Q: The target is a YlxR family protein from Mesomycoplasma.

Target sequence: MNLNYNRKCIVCQQVLHVTKLLRFVYKNKQVSIDDLSQNSKISGRGAYVCKQEDQIALLFKKRLLNRSFKTKINSEIYEQLLVEVEKNGQKRTP

Starting nanobody, numbered sequentially: EVQLVESGGGLVQAGGSLRLSCAASGFTSILLSTYWYRQAPGKEREWVAAIDYNDKTKYADSVKGRFTISRDNSKNTVYLQMNSLKPEDTAVYYCNVEEHRVFGPSENYWGQGTQVTVSS

Structure prediction before any mutation:
Amino acid sequence: MNLNYNRKCIVCQQVLHVTKLLRFVYKNKQVSIDDLSQNSKISGRGAYVCKQEDQIALLFKKRLLNRSFKTKINSEIYEQLLVEVEKNGQKRTP
Amino acid sequence: EVQLVESGGGLVQAGGSLRLSCAASGFTSILLSTYWYRQAPGKEREWVAAIDYNDKTKYADSVKGRFTISRDNSKNTVYLQMNSLKPEDTAVYYCNVEEHRVFGPSENYWGQGTQVTVSS
Repeated sequence: MNLNYNRKCIVCQQVLHVTKLLRFVYKNKQVSIDDLSQNSKISGRGAYVCKQEDQIALLFKKRLLNRSFKTKINSEIYEQLLVEVEKNGQKRTP
Repeated sequence: EVQLVESGGGLVQAGGSLRLSCAASGFTSILLSTYWYRQAPGKEREWVAAIDYNDKTKYADSVKGRFTISRDNSKNTVYLQMNSLKPEDTAVYYCNVEEHRVFGPSENYWGQGTQVTVSS
């Protein structure tokens, strides 16, 4: 059995190993980022995007989480998420 | 090279309309927020309107209901439709573009400005 853990990117539709993806988690009307490099997975409905600037930027530009989570995510939440992605990216690429 | 070109300014009578354009090129990010500022002679530059990368708009109180900011993503151009113009709207109008990077710092770029003159 293949123990690899794969998911589809909501931007490019390509199926990739989760280590190549960033996970957005919807729970209790909030959205958080699950890096998946941690030992545990954040509980909630997930949406996945390639860890590539162009695809993550497109997610924010087109508000693609609204469709993925079947709800309107307000602009303040998107603003906070972009700040969080920027901080995490800076930590990973000093 | 990043370039911002404002256009659409001119002389108009009070009550008239003008549409300003801010054409952007050379940006590597699609996350662009655009701000319009204006500066009358002898006065400080003041914010007028904004459209963020999600198309959320905000306006200064002095222009609400008269000015509308919009974006044409296919042309990388932001517009400021100015209606019911008053002599107090006379100023040089500047566009400022904030380029948001997912993996890097945001940067701000300024155009050179376009003159709007409203006569009574």

A: Every structure and every effect on binding described here comes from computation, not experiment.

Q: Does F103Q leave the nanobody's predicted affinity intact?

A: No, predicted affinity drops sharply. Phe103, in the binder's CDR3, rests against the target's Glu53, Ile56 and Gly89, whereas the glutamine mutant has no reliable pose. A flat, nonpolar ring probably covers this patch in a way a polar amide cannot.

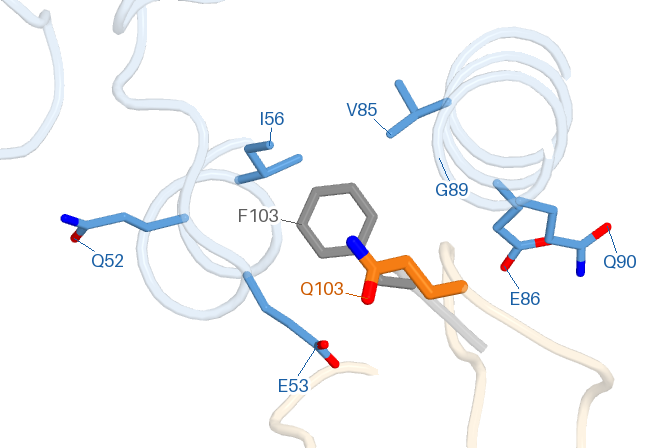
F103Q laid onto the earlier pose near Glu53, Ile56 and Gly89, with the old side chain gray, the new one orange and target residues blue. These views use one predicted model apiece and draw its polar contacts as dashes; a bond that most other predictions lack is treated as absent in the text.

Q: Does I30V favour binding or disfavour it?

A: Neither, the prediction suggests, so Ile30 stays. In CDR1 it touches the target's Ala57, Leu58 and Lys61, and the shorter valine gives up Leu58. The binder's Asn54 also loses a hydrogen bond to the backbone of target Phe60. Both contacts appear dispensable.

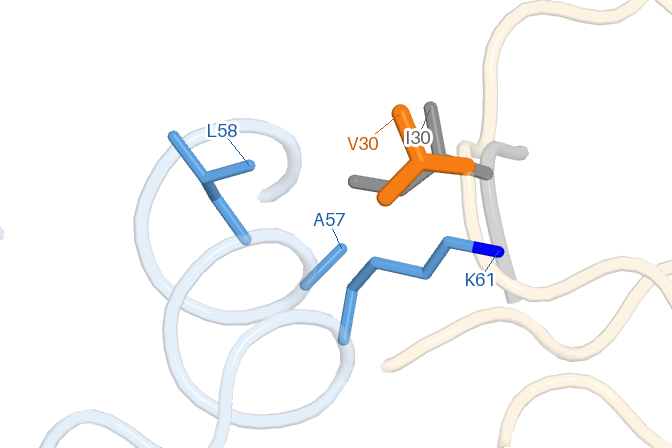
I30V beside the target's Ala57, Leu58 and Lys61.

Q: Does D55Q+H100M+R101N cost us anything in binding?

A: Yes, much of the predicted binding is lost, and no convincing complex forms. Asp55 in CDR2 has no stable contact, while in CDR3 His100 only grazes the target's Leu82, and Arg101 its Glu53 and Glu86. Removing a positive charge near those glutamates could hurt, but such faint contacts explain little.

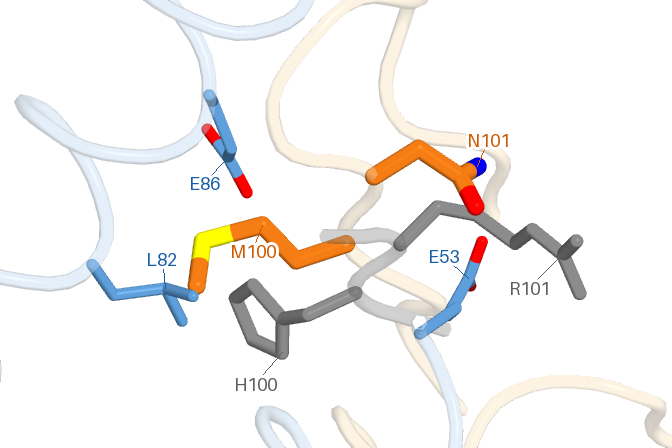
H100M and R101N laid onto the earlier pose near the target's Glu53, Leu82 and Glu86.

Q: Does the L31V+Y53A+V102S mutant show enhanced predicted affinity over the incumbent?

A: No, its computed affinity is greatly diminished, and its placement is uncertain. In the incumbent, Leu31 of CDR1 meets the target's Ala57, Phe60, Lys61 and Leu82. Tyr53 of CDR2 lies on Phe60 and Leu82, and Val102 of CDR3 on Glu53, Ile56 and Ala57. All three substitutions strip away nonpolar surface, which plausibly undermines the packing, though their shares cannot be separated.

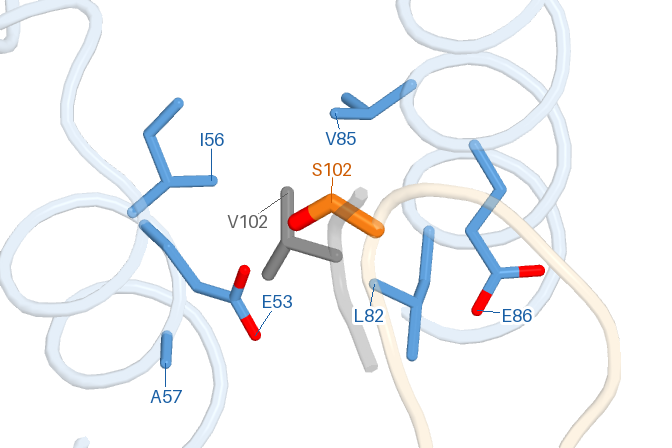
V102S laid onto the earlier pose near the target's Glu53, Ile56 and Ala57.

Q: Does Y53F+K56R+H100V reduce how well the binder holds the target?

A: No, the modelled hold becomes firmer, and this mutant is the new incumbent. Phe53 keeps the tyrosine's contacts with target Phe60 and Leu82. In CDR2, Lys56 only brushed the target's Ser75 and Glu79, but Arg56 hydrogen-bonds to the first and forms a salt bridge with the second, despite nearing the positive Arg63. Val100 remains marginal.

Elsewhere, the binder's Leu31 leaves Phe60, and its framework Asn73 loses a hydrogen bond to Lys61. The arginine is a plausible source of the gain, but it is not tested alone.

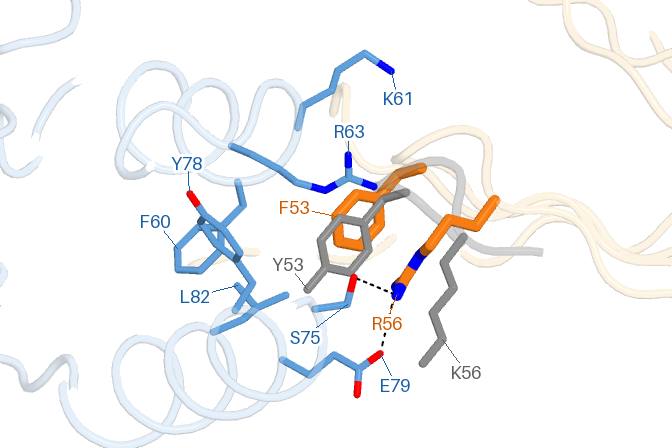
Y53F and K56R among the target's Phe60, Arg63, Ser75, Glu79 and Leu82.

Q: Is the D52T mutant predicted to bind less well than the incumbent?

A: No, better binding is predicted, and D52T is carried forward. Asp52 in CDR2 has no lasting contact, and in the starting design it sits near the like-charged target Glu79. Threonine hydrogen-bonds to that glutamate and packs against it, so a likely repulsion gives way to a favourable contact.

Its neighbours adjust too. The binder's Phe53 reaches Glu79, and Asn54 trades its bond to Phe60 for backbone bonds to Arg63 and Ser75. Arg56 loses its Ser75 hydrogen bond but moves clear of Arg63.

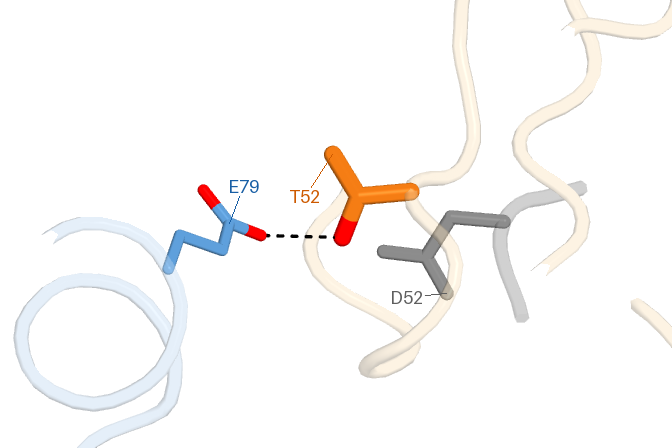
D52T beside the target's Glu79.

Q: Does V100R leave modelled affinity intact?

A: Predicted affinity actually increases, making this the incumbent. Val100 scarcely reaches the target's Leu82, while arginine packs against it and forms a salt bridge with Glu86. A long stem ending in a positive charge seems well suited to a hydrophobic residue beside an acidic one, even though the binder's Asn54 loses a backbone bond to Ser75.

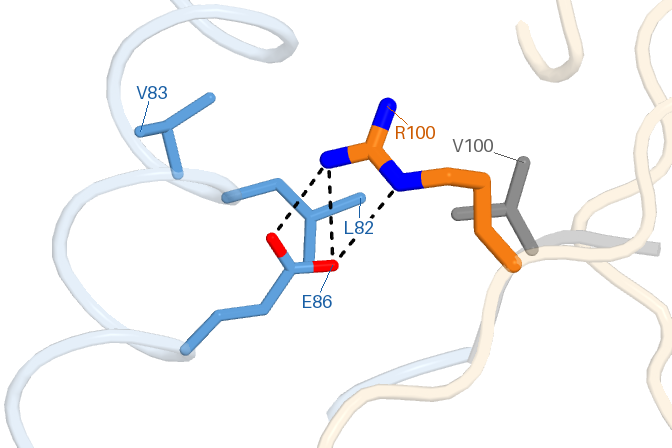
V100R with the target's Leu82, Val83 and Glu86.

Q: Does L31K+F53Y+R101G favour binding or disfavour it?

A: It strongly disfavours predicted binding, leaving no trustworthy pose. Lysine puts a charge where Leu31 packs against the target's Ala57, Leu82 and positive Lys61. Glycine removes Arg101's light touch on Glu53 and Glu86 and may loosen CDR3. The starting design accommodates Tyr53, so the other two substitutions are likelier suspects.

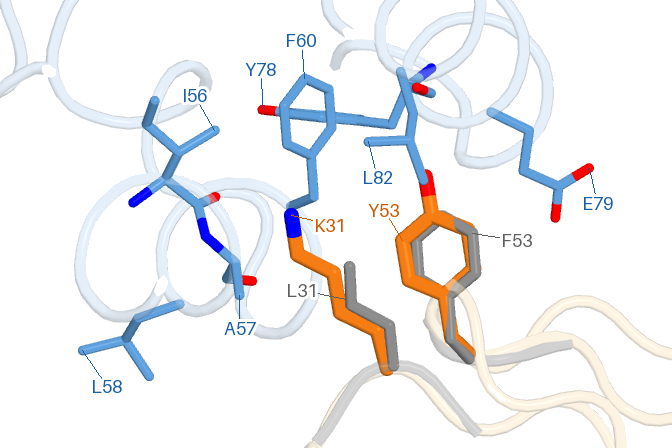
F53Y and L31K laid onto the earlier pose near the target's Ala57, Phe60, Glu79 and Leu82.

Q: Does I30Y+L31M+R100W cost us anything?

A: Yes, the predicted loss is large, and the binder finds no dependable position. Tryptophan cannot reproduce Arg100's salt bridge with target Glu86. Tyrosine and methionine also reshape the CDR1 pair that fits around the target's Ala57 and Lys61. Hydrophobic bulk alone is apparently not enough.

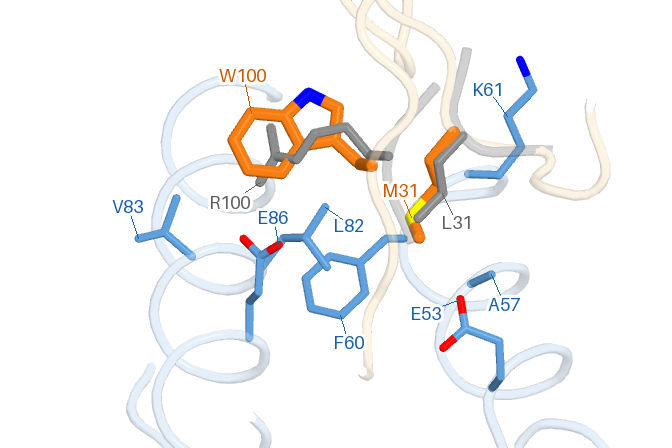
L31M and R100W near the target's Ala57, Lys61, Leu82 and Glu86.

Q: Does L31K+R100N+V102I show enhanced computed affinity over the incumbent?

A: No, modelled affinity is far lower, with no settled pose. Lysine again replaces Leu31 on a largely nonpolar patch, and asparagine lacks Arg100's reach and charge for target Glu86. Isoleucine adds a carbon where Val102 meets the target's Ile56 and Ala57. This mutant alone cannot apportion the loss.

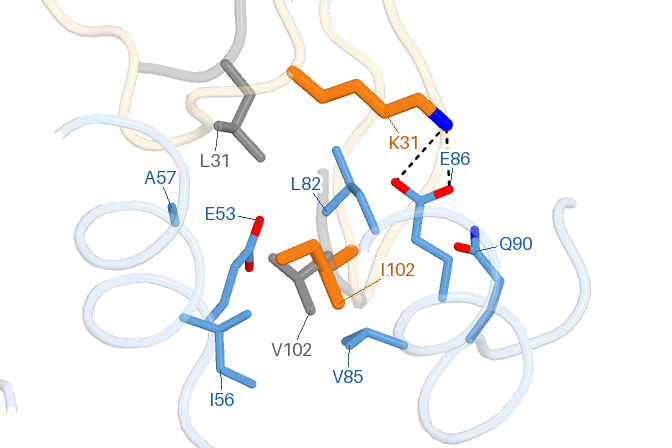
V102I and L31K near the target's Ile56, Ala57 and Leu82.

Q: Does V102M reduce the binder's hold?

A: Yes, the predicted hold is reduced, so valine stays. Methionine preserves the backbone hydrogen bond to target Glu53 and the packing on Glu53 and Ile56, but exchanges Ala57 for Leu82. A compact, branched side chain may fill this spot better than a long, flexible one.

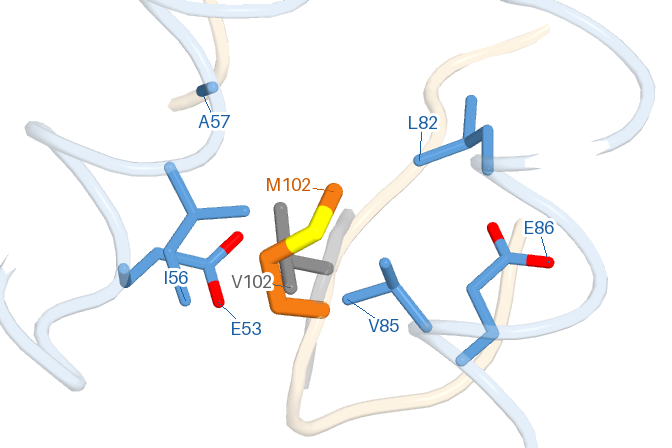
V102M among the target's Glu53, Ile56, Ala57 and Leu82.

Q: Would T52L+F53A+F103M be expected to bind less well?

A: Yes, much weaker binding is predicted. Leucine loses Thr52's hold on target Glu79. Alanine keeps a backbone bond to Lys61 but none of Phe53's packing on Phe60, Glu79 and Leu82. Met103 leaves Ile56 and Gly89, reaching Lys51 and Thr93 instead. The binder's Asn54 also shifts from Ser75 toward Arg63. Losing two rings and a hydroxyl together probably outweighs the new contacts.

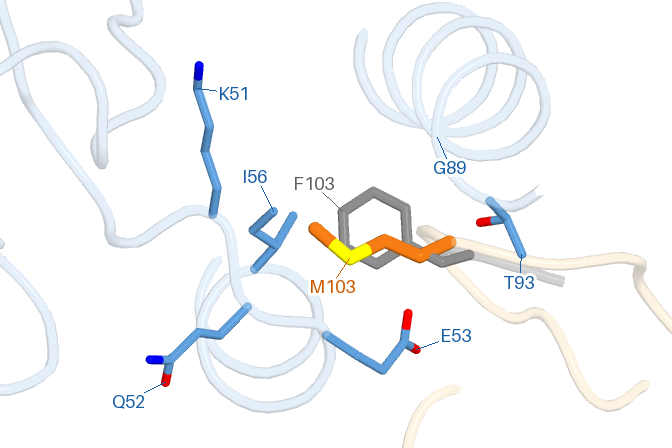
F103M near the target's Lys51, Glu53, Ile56, Gly89 and Thr93.

Q: Does T57P leave predicted affinity intact?

A: Yes, computed affinity is about the same, and the incumbent stands. Neither threonine nor proline at this CDR2 position keeps any contact with the target, and the backbone seems to tolerate proline's constraint.

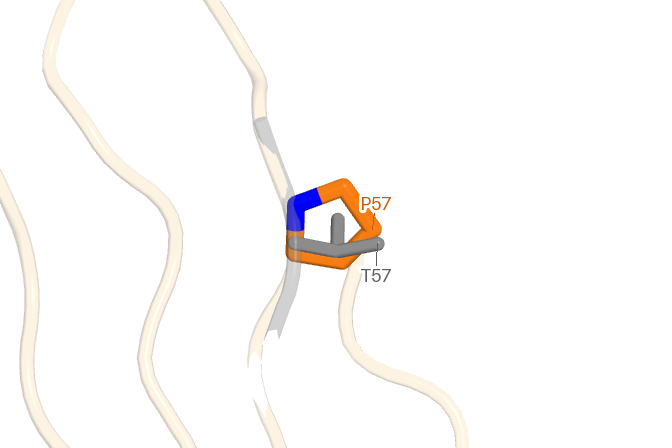
T57P, with no target residue close enough to be drawn.

Q: Does E107R favour binding or disfavour it?

A: Neither, by the prediction, and it is not kept. Neither residue at this CDR3 position engages the target, although the binder's Asn54 gains a backbone bond to Ser75. Positive charge seems to offer little without a partner in reach.

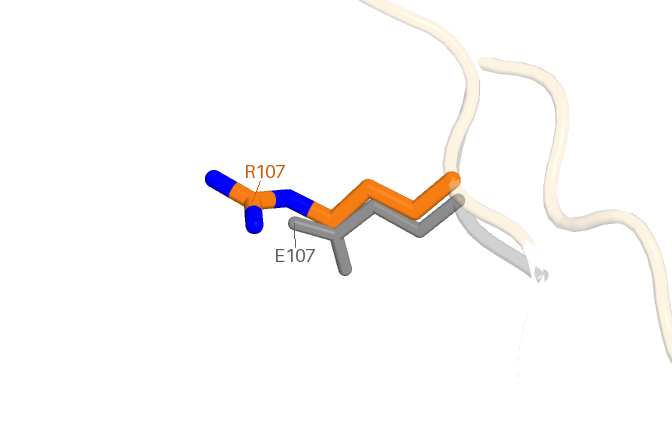
E107R, with no target residue near enough to show.

Q: Does V102I alone cost us anything?

A: No, predicted binding holds, though without a gain, so Val102 remains. Isoleucine retains valine's contacts, including the target Ala57 that methionine loses, and adds Val85. Elsewhere, the binder's Arg56 gains a salt bridge with Glu76 and Phe103 reaches Lys51, while Asn73 loses its bond to Lys61. This tolerance points to L31K, R100N or both in the earlier triple mutant's decline.

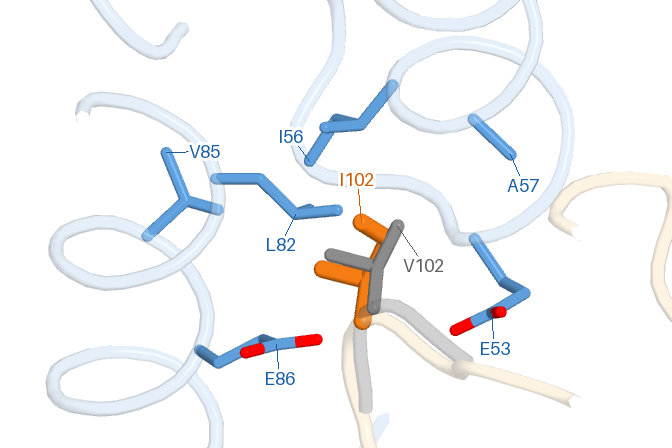
V102I among the target's Glu53, Ile56, Ala57 and Val85.

Q: Does D55K show enhanced modelled affinity over the incumbent?

A: No, predicted affinity is greatly diminished. Asp55 only skims the target's Arg63. Lysine forms a salt bridge with Glu79, but the pose shifts. The binder's Ile30 leaves Leu58 and Lys61 for Phe60, Leu31 loses Ala57 and gains Glu86, and Phe53 picks up Val83. The new salt bridge seems to come at the expense of CDR1's fit.

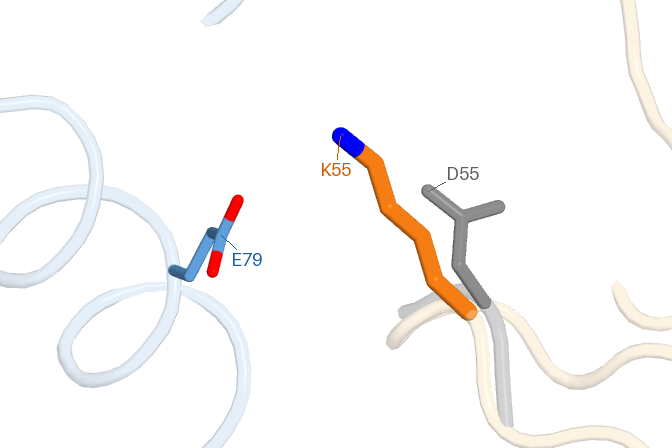
D55K and the target's Glu79, with the old binder laid onto the new pose.

Q: Does L31R+N54S+V102Y reduce the hold?

A: Yes, the modelled hold is greatly reduced, and no credible pose emerges. Arginine brings charge into Leu31's site beside target Lys61, and tyrosine may crowd Val102's space against Ile56 and Ala57. Serine shortens Asn54, which packs on the target's Lys61 and Ser75 and bonds to Ser75's backbone. Any of these could contribute.

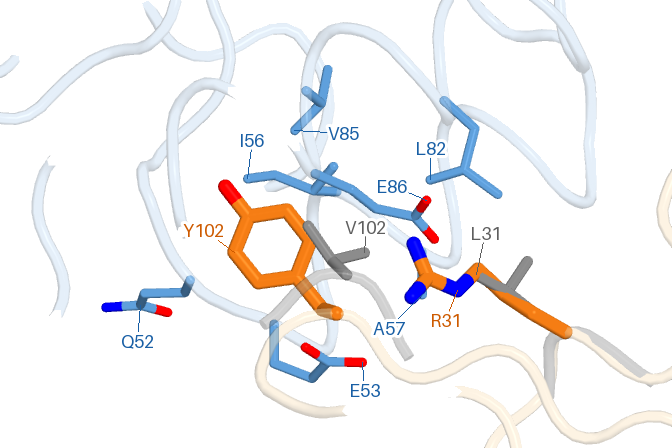
V102Y and L31R laid onto the earlier pose near the target's Ile56, Ala57 and Leu82.

Q: Is T52S+N54G+P105R predicted to bind less well than the incumbent?

A: Yes, weaker binding is predicted. Serine keeps Thr52's hydrogen bond to target Glu79 but not its packing. Glycine keeps the backbone bond to Arg63 while losing Asn54's contacts with Lys61 and Ser75. The binder's Arg56 also leaves Ser75, and Asn73 loses its bond to Lys61, though Phe103 gains Lys51. Position 105 in CDR3 makes no contact either way, so thinner CDR2 packing is the likelier cause.

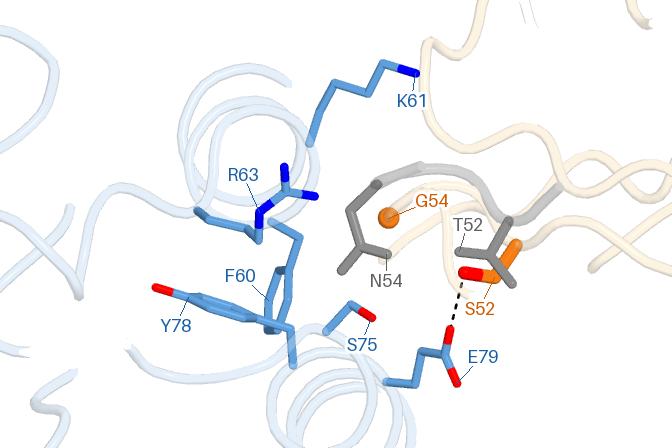
N54G and T52S near the target's Lys61, Arg63, Ser75 and Glu79.

Q: Which design comes out best overall?

A: The one carrying D52T+Y53F+K56R+H100R. It is predicted to bind far better than the start, with moderate confidence in the interface.

Final sequence: EVQLVESGGGLVQAGGSLRLSCAASGFTSILLSTYWYRQAPGKEREWVAAITFNDRTKYADSVKGRFTISRDNSKNTVYLQMNSLKPEDTAVYYCNVEERRVFGPSENYWGQGTQVTVSS

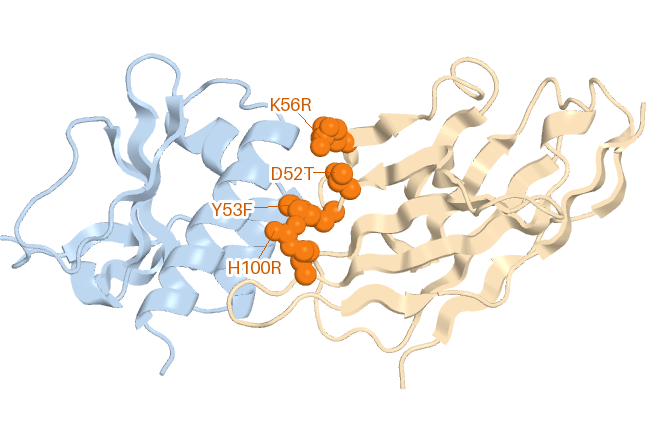
The final complex, with the target pale blue, the binder pale orange and the side chains that differ from the start as orange spheres.

Q: What does this target want from a binder?

A: The predictions favour nonpolar cover for its helical face around Ile56, Ala57, Phe60 and Leu82. On the binder, that means isoleucine or valine at 30 and 102, and phenylalanine at 103. Leu31 and an aromatic ring at 53 also look worth keeping, though their evidence comes from combined substitutions.

Around that patch, they favour well-placed partners for the target's glutamates: binder Thr52 and Arg56 for Glu79, and Arg100 for Glu86. Asn54 adds contacts along Lys61, Arg63 and Ser75.

They argue against aspartate at 52, lysine at 55, methionine at 102, glutamine at 103 and, less certainly, a positive charge at 31. The substitutions at 57 and 107, which lack steady target contacts, make little predicted difference.